# Side-chain replacements in a minibinder against an Erysiphaceae serine hydrolase domain

A surface built largely from loops presents a binder with exposed backbone, charged groups and nonpolar side chains close together, and any polar group stripped of water there needs a new partner. This was the problem posed by the target, a serine hydrolase domain-containing protein from Erysiphaceae. All structures and effects described here are model predictions, and none was tested experimentally.

Target sequence: MASLVGDKAKELETDHNALSTVRKLKILMLHGYTQSGPLFHAKTRALEKLLEKHIPSGNKTSSLPDYPGGVQLIYPTAPFRLSTQEIPGFLADNSDECIDRWAWWTREKDCDKYKGFEQGLSTIASIIRANNGIDGVIGFSQGAAAAALVASLLEPGRRQVFEQMHKKDPQTLAFPEEWCDLNNMIPNGLKFAVAYSGFQPSHPAYQAFFEPKIQTPTLHFIGSLDTVLDETRSRALVEKCISEKSKLVSHPGGHFVPNDKRMVSVLIAFIRECVTDQTQHP

Starting binder, 91 residues: GDEDLEDAPDAPIVDPEFVSSIEEVNERAIEFLKKLLKMSEEEFLLFIENLVKYNARSLPKFRAGYRAYKRYKRGEITYEELVEILKELAK

The two are predicted to dock like this:
Amino acid sequence: MASLVGDKAKELETDHNALSTVRKLKILMLHGYTQSGPLFHAKTRALEKLLEKHIPSGNKTSSLPDYPGGVQLIYPTAPFRLSTQEIPGFLADNSDECIDRWAWWTREKDCDKYKGFEQGLSTIASIIRANNGIDGVIGFSQGAAAAALVASLLEPGRRQVFEQMHKKDPQTLAFPEEWCDLNNMIPNGLKFAVAYSGFQPSHPAYQAFFEPKIQTPTLHFIGSLDTVLDETRSRALVEKCISEKSKLVSHPGGHFVPNDKRMVSVLIAFIRECVTDQTQHP
Amino acid sequence: GDEDLEDAPDAPIVDPEFVSSIEEVNERAIEFLKKLLKMSEEEFLLFIENLVKYNARSLPKFRAGYRAYKRYKRGEITYEELVEILKELAK
């Protein structure tokens, strides 16, 4: 009896769409300047394991009802491969020709505007489309700045802000065309964005990403011993996110993603809070 | 390739987003070393381990600091001797 009904349902699911048989919480993972998807995955393996443990698939006590497949972390590699000459101060004794270092955009000396910014965003849009949407984004350093941009572009009403601002000042970036269909795919925007050692792209051309403030819930991590990122740069990003939905956490480390249980527990708690619909709770 | 990605640097020594030159990185490192001299021994050693692990191989001052740190860890020099070496590097 139940097997006959189950077989019919499985046939329909197989014929219709094999890609979405089980809903997962999809998290886009954006690596830092000079990193790659595989490197970022290796650096966050402990984080991935703890997320899977505390947001498991199935019907366990800690399972999320809306995400019976658990979590899925998506680790893309940025589009711009960097050469040894493009990494200032790279004086390694091992001068391998095969450098596996990537960036979402680059910056020329004495230029506040990013080179390849639109292609970096286009690459991210393609990855989101290939995964049939995402629910959240986590980034490190340059990838944290990118995570804020992604969250902003996916917000309801943000496209109209870009269009109005661009009409008044053509020097501001027009809304990226490849992102228009993503607003339909993700009509309510992301559930959350997380920035590890993040910063605000500050050139006036990028104003529409940050004005009005980002409405997406955000969590920001700063290393108290970080010698690379001036804390004021991370705080500038925080100030461009709505304060009622933003949290800032300091950890006792440098310029890296902390993988100790305490800091990962802060992340897990934030994610669970964001994906639980508080407005439907009587 | 490198099969141990977990040992790869988390970030470059010079990131154009944050600094414009190696000289600016050295200036920031000196400022942090001066601040470290005011930290507890435990905070100081944690910072040096993170800094040295991350940046030591590429800059002469951090490379010298890394070698001094390794000697301290092996018991070849005292903490006070390590601090003196780092004070000279911070000038």
């Amino acid at each position: 009896m139940a097997s006959l009904v189950g077989d019919k349902a499985k046939e329909l699911e197989t014929d219709h769409n094999a890609l979405s048989t089980v809903r997962k919480l999809k998290i886009l993972m954006l690596h830092g300047y000079t990193q790659s998807g595989p490197l970022f995955h290796a650096k966050t393996r402990a984080l991935e394991k703890l997320l899977e443990k505390h947001i498991p698939s199935g019907n366990k006590t800690s399972s999320l009802p809306d995400y019976p497949g658990g979590v899925q972390l998506i680790y893309p590699t940025a589009p711009f491969r960097l050469s040894t000459q493009e990494i200032p101060g790279f004086l390694a004794d091992n001068s391998d020709e095969c450098i596996d270092r990537w960036a979402w955009w680059t910056r020329e000396k004495d230029c506040d505007k990013y080179k390849g910014f639109e292609q970096g965003l286009s690459t991210i849009a393609s990855i989101i489309r290939a995964n049939n949407g995402i629910d959240g984004v986590i980034g490190f350093s340059q990838g944290a700045a990118a995570a804020a941009l992604v969250a902003s572009l996916l917000e309801p009403g943000r496209r109209q802000v870009f269009e109005q601002m661009h009409k008044k000042d053509p020097q501001t970036l027009a809304f990226p065309e490849e992102w228009c269909d993503l607003n339909n795919m993700i009509p309510n925007g992301l559930k959350f964005a997380v920035a590890y050692s993040g910063f605000q792209p500050s050139h006036p051309a990028y104003q529409a990403f940050f004005e009005p403030k980002i409405q997406t819930p955000t969590l920001h991590f700063i290393g108290s011993l970080d010698t690379v990122l001036d804390e004021t740069r991370s705080r500038a990003l925080v100030e461009k996110c709505i304060s009622e939905k933003s949290k800032l956490v300091s950890h006792p480390g440098g310029h890296f993603v902390p993988n100790d249980k305490r800091m990962v527990s802060v992340l897990i708690a934030f994610i669970r809070e964001c994906v639980t619909d508080q407005t439907q709770h009587p | 390739g490198d099969e141990d990605l977990e040992d790869a640097p988390d970030a470059p020594i010079v990131d154009p987003e944050f600094v414009s030159s190696i000289e600016e990185v050295n200036e920031r490192a000196i400022e942090f070393l001066k601040k470290l001299l005011k930290m507890s021994e435990e905070e100081f050693l944690l910072f040096i381990e993170n800094l040295v692990k991350y940046n030591a191989r590429s800059l002469p001052k951090f490379r010298a600091g890394y070698r001094a740190y390794k000697r301290y860890k092996r018991g070849e020099i005292t903490y006070e001797e390590l601090v003196e070496i780092l004070k000279e590097l911070a000038k």

Each candidate was made from, and compared with, the template, meaning the best design up to that point. The starting binder had no reliably modelled position on the target.

## D15K

The D15K variant was predicted to engage the target less strongly than the template did. The replacement reversed a charge in a binder loop, but neither version docked convincingly, so no contact could explain the difference.

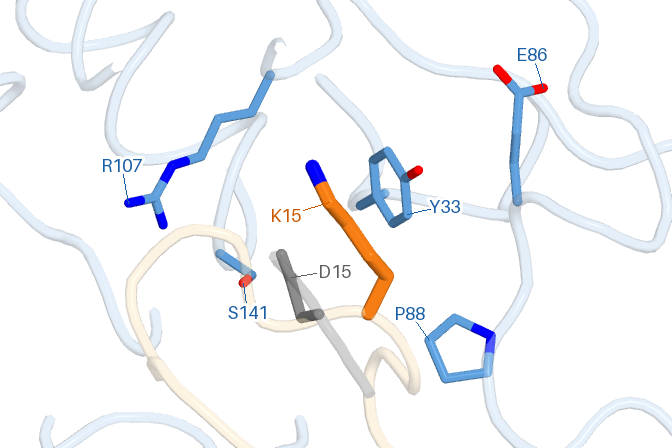
D15K near target Y33, E86, P88 and R107, with the old side chain in gray, the new one in orange and target residues in blue. Only one of the repeated predictions is pictured each time, with dashes for its possible hydrogen bonds; some don't hold up in repeat predictions, and the text doesn't count them.

## E6Y

E6Y yielded a looser binder in the model. An acidic loop residue near the binder's N terminus became aromatic and uncharged. Placement on the target remained uncertain, leaving the cause unresolved.

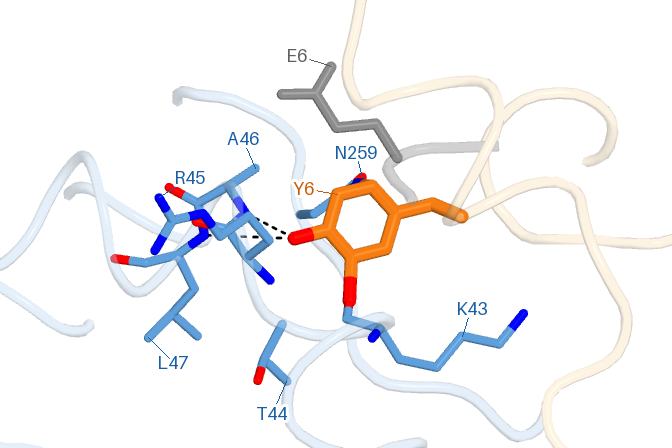
E6Y near target K43, R45 and N259, with the old binder laid onto the new pose.

## F62M

F62M was predicted to be favorable for binding, and the candidate became the template. The binder now adopted a defined pose, although M62, in its third helix, made no persistent contact with the target. Exchanging a rigid ring for a flexible side chain may have acted indirectly, through the binder's own packing.

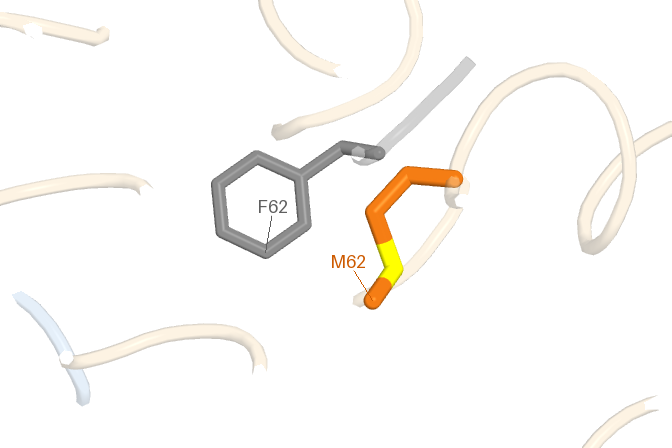
F62M, with no target residue close enough to be drawn.

## P9A

The P9A mutant was expected to bind much less avidly than the template. Binder P9 had rested against target F90, and with alanine the pose became uncertain. Proline both restricts a loop and stacks well on aromatic rings, so either property may have been missed.

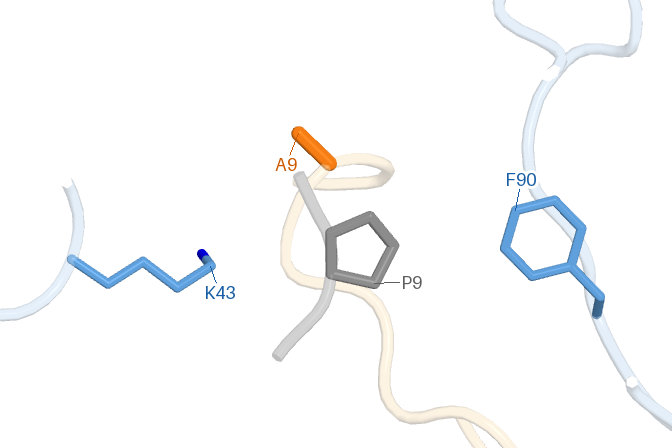
P9A near target K43 and F90.

## E17D

E17D, when placed in the template, shifted predicted binding unfavorably. From its binder loop, E17 had formed salt bridges with target R107 and R233, hydrogen-bonded to Y114 and lain against Y114 and F199, while its backbone also bonded to R233. The aspartate variant had no dependable pose. Because the charge was preserved, the shorter side chain probably lacked the reach to serve these partners.

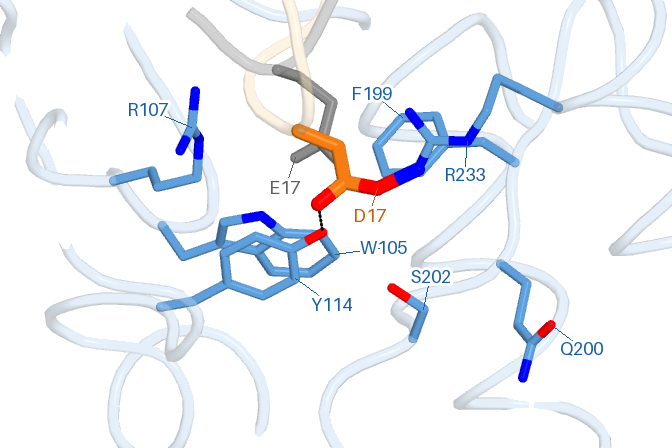
E17D among target W105, R107, Y114, F199 and R233.

## V14H+E17A+R57M

The V14H+E17A+R57M variant was computed to engage the target far less strongly than the template did. In the binder, loop residue V14 had leaned on target P88, E17 had paired with R107 and R233, and R57 in the second helix had only grazed D93. No reliable pose remained. Removal of the E17 carboxylate was a plausible cause, but it could not be separated from the other replacements.

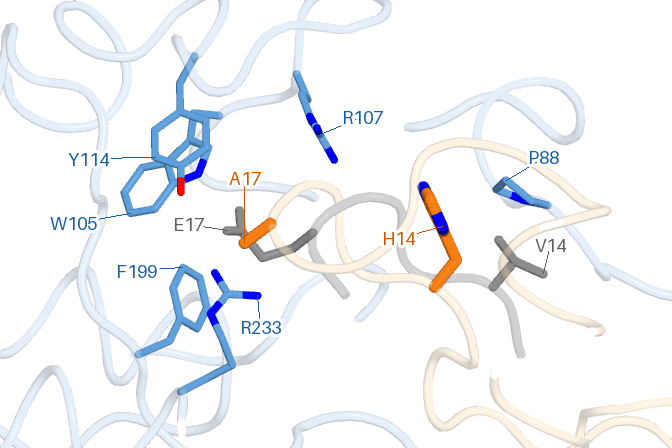
E17A and V14H with target P88, R107, Y114 and R233.

## E6M+A29R+F47L

E6M+A29R+F47L gave a binder predicted to be looser than the template. Binder E6 had made a salt bridge with target R45 and a backbone hydrogen bond to K43. F47, in the second helix, had covered target L225 and G253, whereas A29 in the first helix had no lasting partner. The candidate could not be placed with confidence, and the lost charge, the smaller nonpolar group or the added arginine could each have contributed.

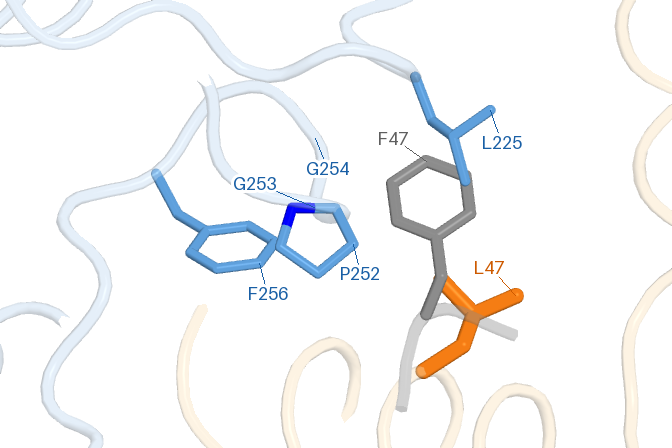
F47L near target L225, P252 and G253, with the variant laid onto the earlier design's pose.

## V25I+L59N

V25I+L59N was strongly favorable for predicted binding and was carried forward. In the binder's first helix, I25 reached target V228, which the shorter valine had not steadily done. Loop position 59 had no stable target contact before or after.

The pose also shifted. Binder F18 gained contact with target R233, V19 met V228, and R28 hydrogen-bonded to the T227 backbone, while L5 and E6 released target P38, K43 and R45. The added carbon of isoleucine may have helped seat the helix on V228, although an indirect effect of N59 could not be excluded.

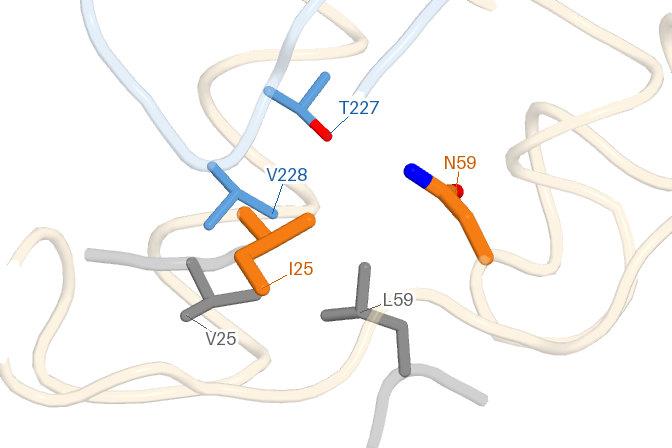
V25I and L59N, shown with target T227 and V228.

## F18L+S20D+Y54L

The F18L+S20D+Y54L mutant was expected to bind more avidly than the template, and it took over that role. In the binder loop, L18 kept the nonpolar contacts with target F199, V228 and L229 but no longer touched R233, and D20 brushed P88, where serine had had no regular partner. In the second helix, L54 lay against target G253 and F256, as tyrosine had.

Binder E17 gained a hydrogen bond to target W105 and packing against R107, while V19 ceased to pack on V228, and N50 on P252. The smaller L18 may have let its neighbor E17 settle better, but no replacement was tested alone.

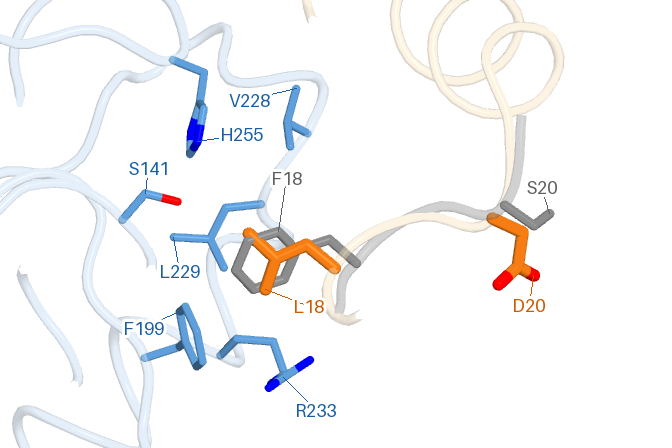
F18L and S20D with target F199, V228, L229 and R233.

## D15S+E17Y+F47L

D15S+E17Y+F47L, when placed in the template, shifted computed binding sharply for the worse. Binder S15 only skimmed target Y33 and V228, whereas D15 had packed against Y33, and L47 kept P252 but lost L225. Y17 spread over a wider area, adding Y33 and T106 and hydrogen-bonding to Q142 and the backbone of W105 and R107. However, it gave up the R233 salt bridge and the Y114 hydrogen bond. The broader contact apparently did not offset the combined losses of charge pairing and packing.

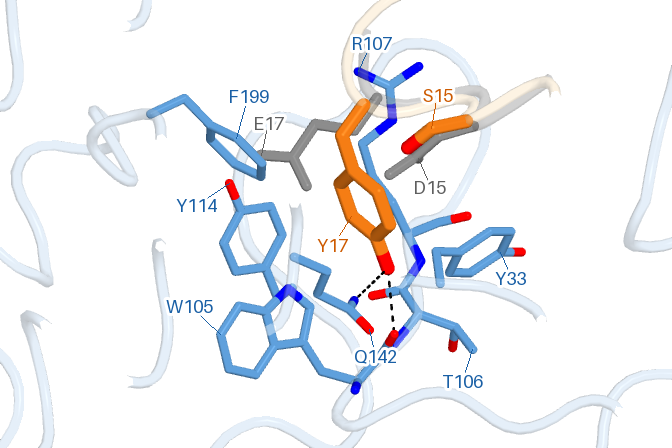
E17Y and D15S with target Y33, W105, R107, Y114 and Q142.

## P12Y+V14M+R28S

The P12Y+V14M+R28S variant was predicted to engage the target far more weakly than the template did. Binder R28 had lain along target T227 and hydrogen-bonded to the backbone of T227 and V228, an arrangement that serine is probably too short to reproduce. In the loop, V14 had touched target P88, and P12 had been at the fringe of T227 and V228. The pose became unreliable, and the individual contributions were unknown.

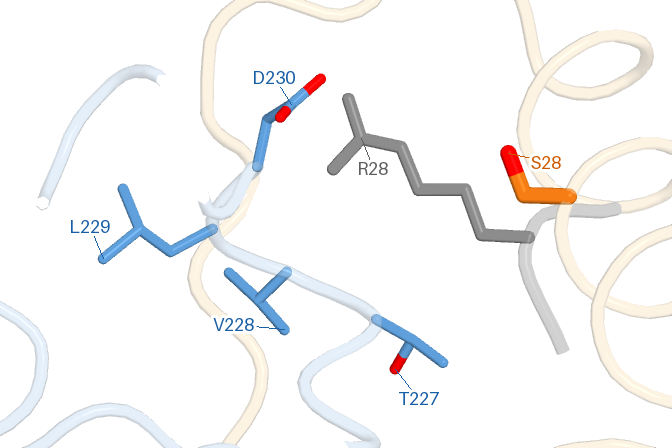
R28S near target T227 and V228, with the variant laid onto the earlier design's pose.

## P16W+R28K+L54H

P16W+R28K+L54H yielded a much looser binder in the model. Binder loop residue W16 retained target P88 and formed hydrogen bonds involving E86 and R107, but lost the contact that proline had made with Y33. K28 still lay on T227 without arginine's bonds to the target backbone, and the more polar H54 kept F256 but lost G253. Binder F32 also left target S224, and D10 gained a salt bridge with K43. The new polar contacts seemed poor compensation for losses across the interface.

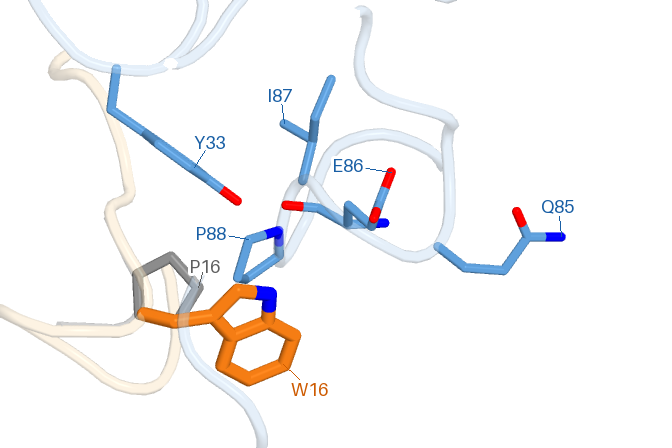
P16W near target Y33, E86 and P88.

## A29T

A29T was predicted to be unfavorable for binding. This position in the binder's first helix made only marginal contact with target T227 in either form, but binder E17 lost its hydrogen bond to W105. Threonine is β-branched and suits helices less well than alanine, so a small distortion was possible; the local contacts offered no explanation.

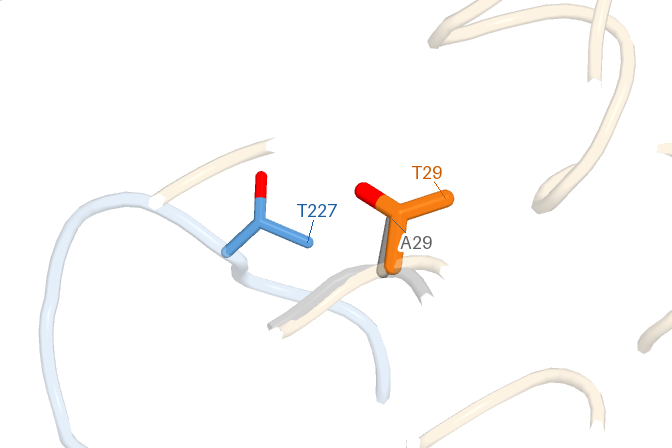
A29T beside target T227.

## L18K+F32M

The L18K+F32M mutant was expected to bind far less avidly than the template. Binder L18 had nestled among target F199, V228 and L229, whereas K18 merely approached R107. In the first helix, F32 had covered target S224 through T227, and M32 held none of these steadily.

The pose moved, with binder D10, A11 and P12 meeting target R101, F90 and G89, respectively, as I13, D15 and P16 left T34, Y33 and P88. A charge at a nonpolar site and the loss of a broad ring were both plausible causes.

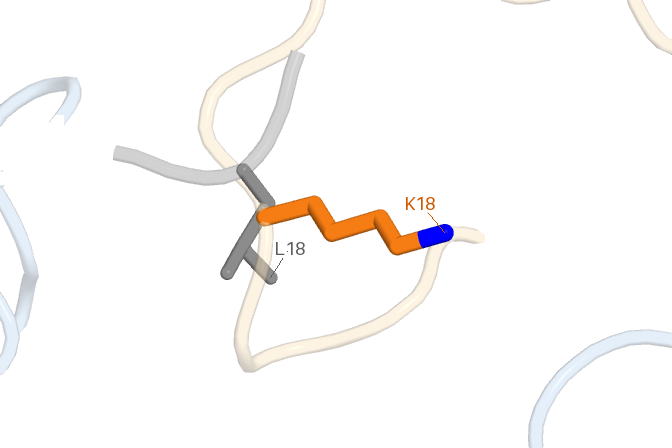
L18K, with the old binder laid onto the new pose and no target residue close enough to be drawn.

## P12R

P12R, when placed in the template, shifted predicted binding very unfavorably. Binder P12 had scarcely met target T227 and V228. R12 instead formed a salt bridge with target E97, while binder E17 lost its hydrogen bond to W105. Proline may have mattered mainly by shaping the loop that led into the interface.

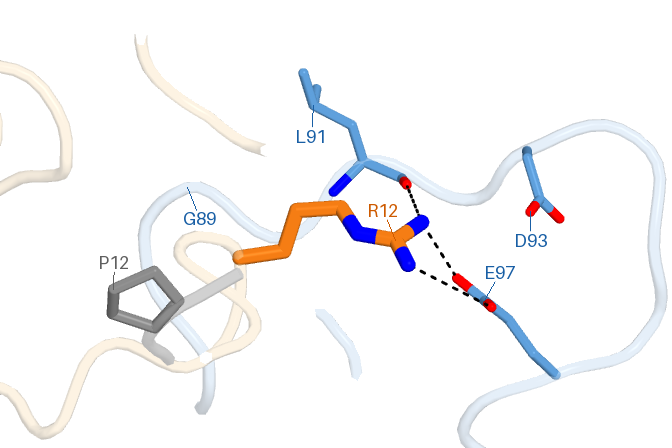
P12R near target D93 and E97, with the old binder laid onto the new pose.

## The resulting design and the target's preferences

The best design overall carried F18L+S20D+V25I+Y54L+L59N+F62M. It had a confidently modelled interface and was predicted to bind far better than the starting binder.

Final binder: GDEDLEDAPDAPIVDPELVDSIEEINERAIEFLKKLLKMSEEEFLLFIENLVKLNARSNPKMRAGYRAYKRYKRGEITYEELVEILKELAK

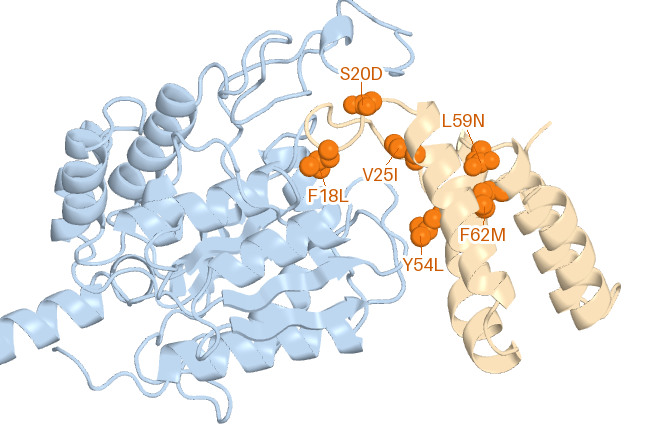
The final complex, with the target in pale blue, the binder in pale orange and side chains that differ from the start as orange spheres.

The predictions favored a binder loop, I13 through L18, laid across target Y33, T34 and P88 and extending to F199. Position 17 was best served by glutamate, with the length and charge to pair with target R233 and hydrogen-bond to W105 and Y114. Beside it, position 18 suited a nonpolar side chain against target F199, V228 and L229.

On the helices, the favored designs placed I25 on target V228, R28 against the backbone of T227 and V228, and the F32 ring over S224 through T227. Nonpolar F47 and L54 covered target L225, P252, G253 and F256, with N50 bonding to the P252 backbone. These assignments rested on modelled contacts and, apart from N50, on combined replacements, so they were less certain than the preference at position 17.

The predictions argued against shortening E17, replacing P9 with alanine or P12 with arginine, and introducing threonine at position 29. They also disfavored combinations that neutralized position 17, charged position 18 or replaced R28. New contacts elsewhere did not rescue candidates that had given up these features.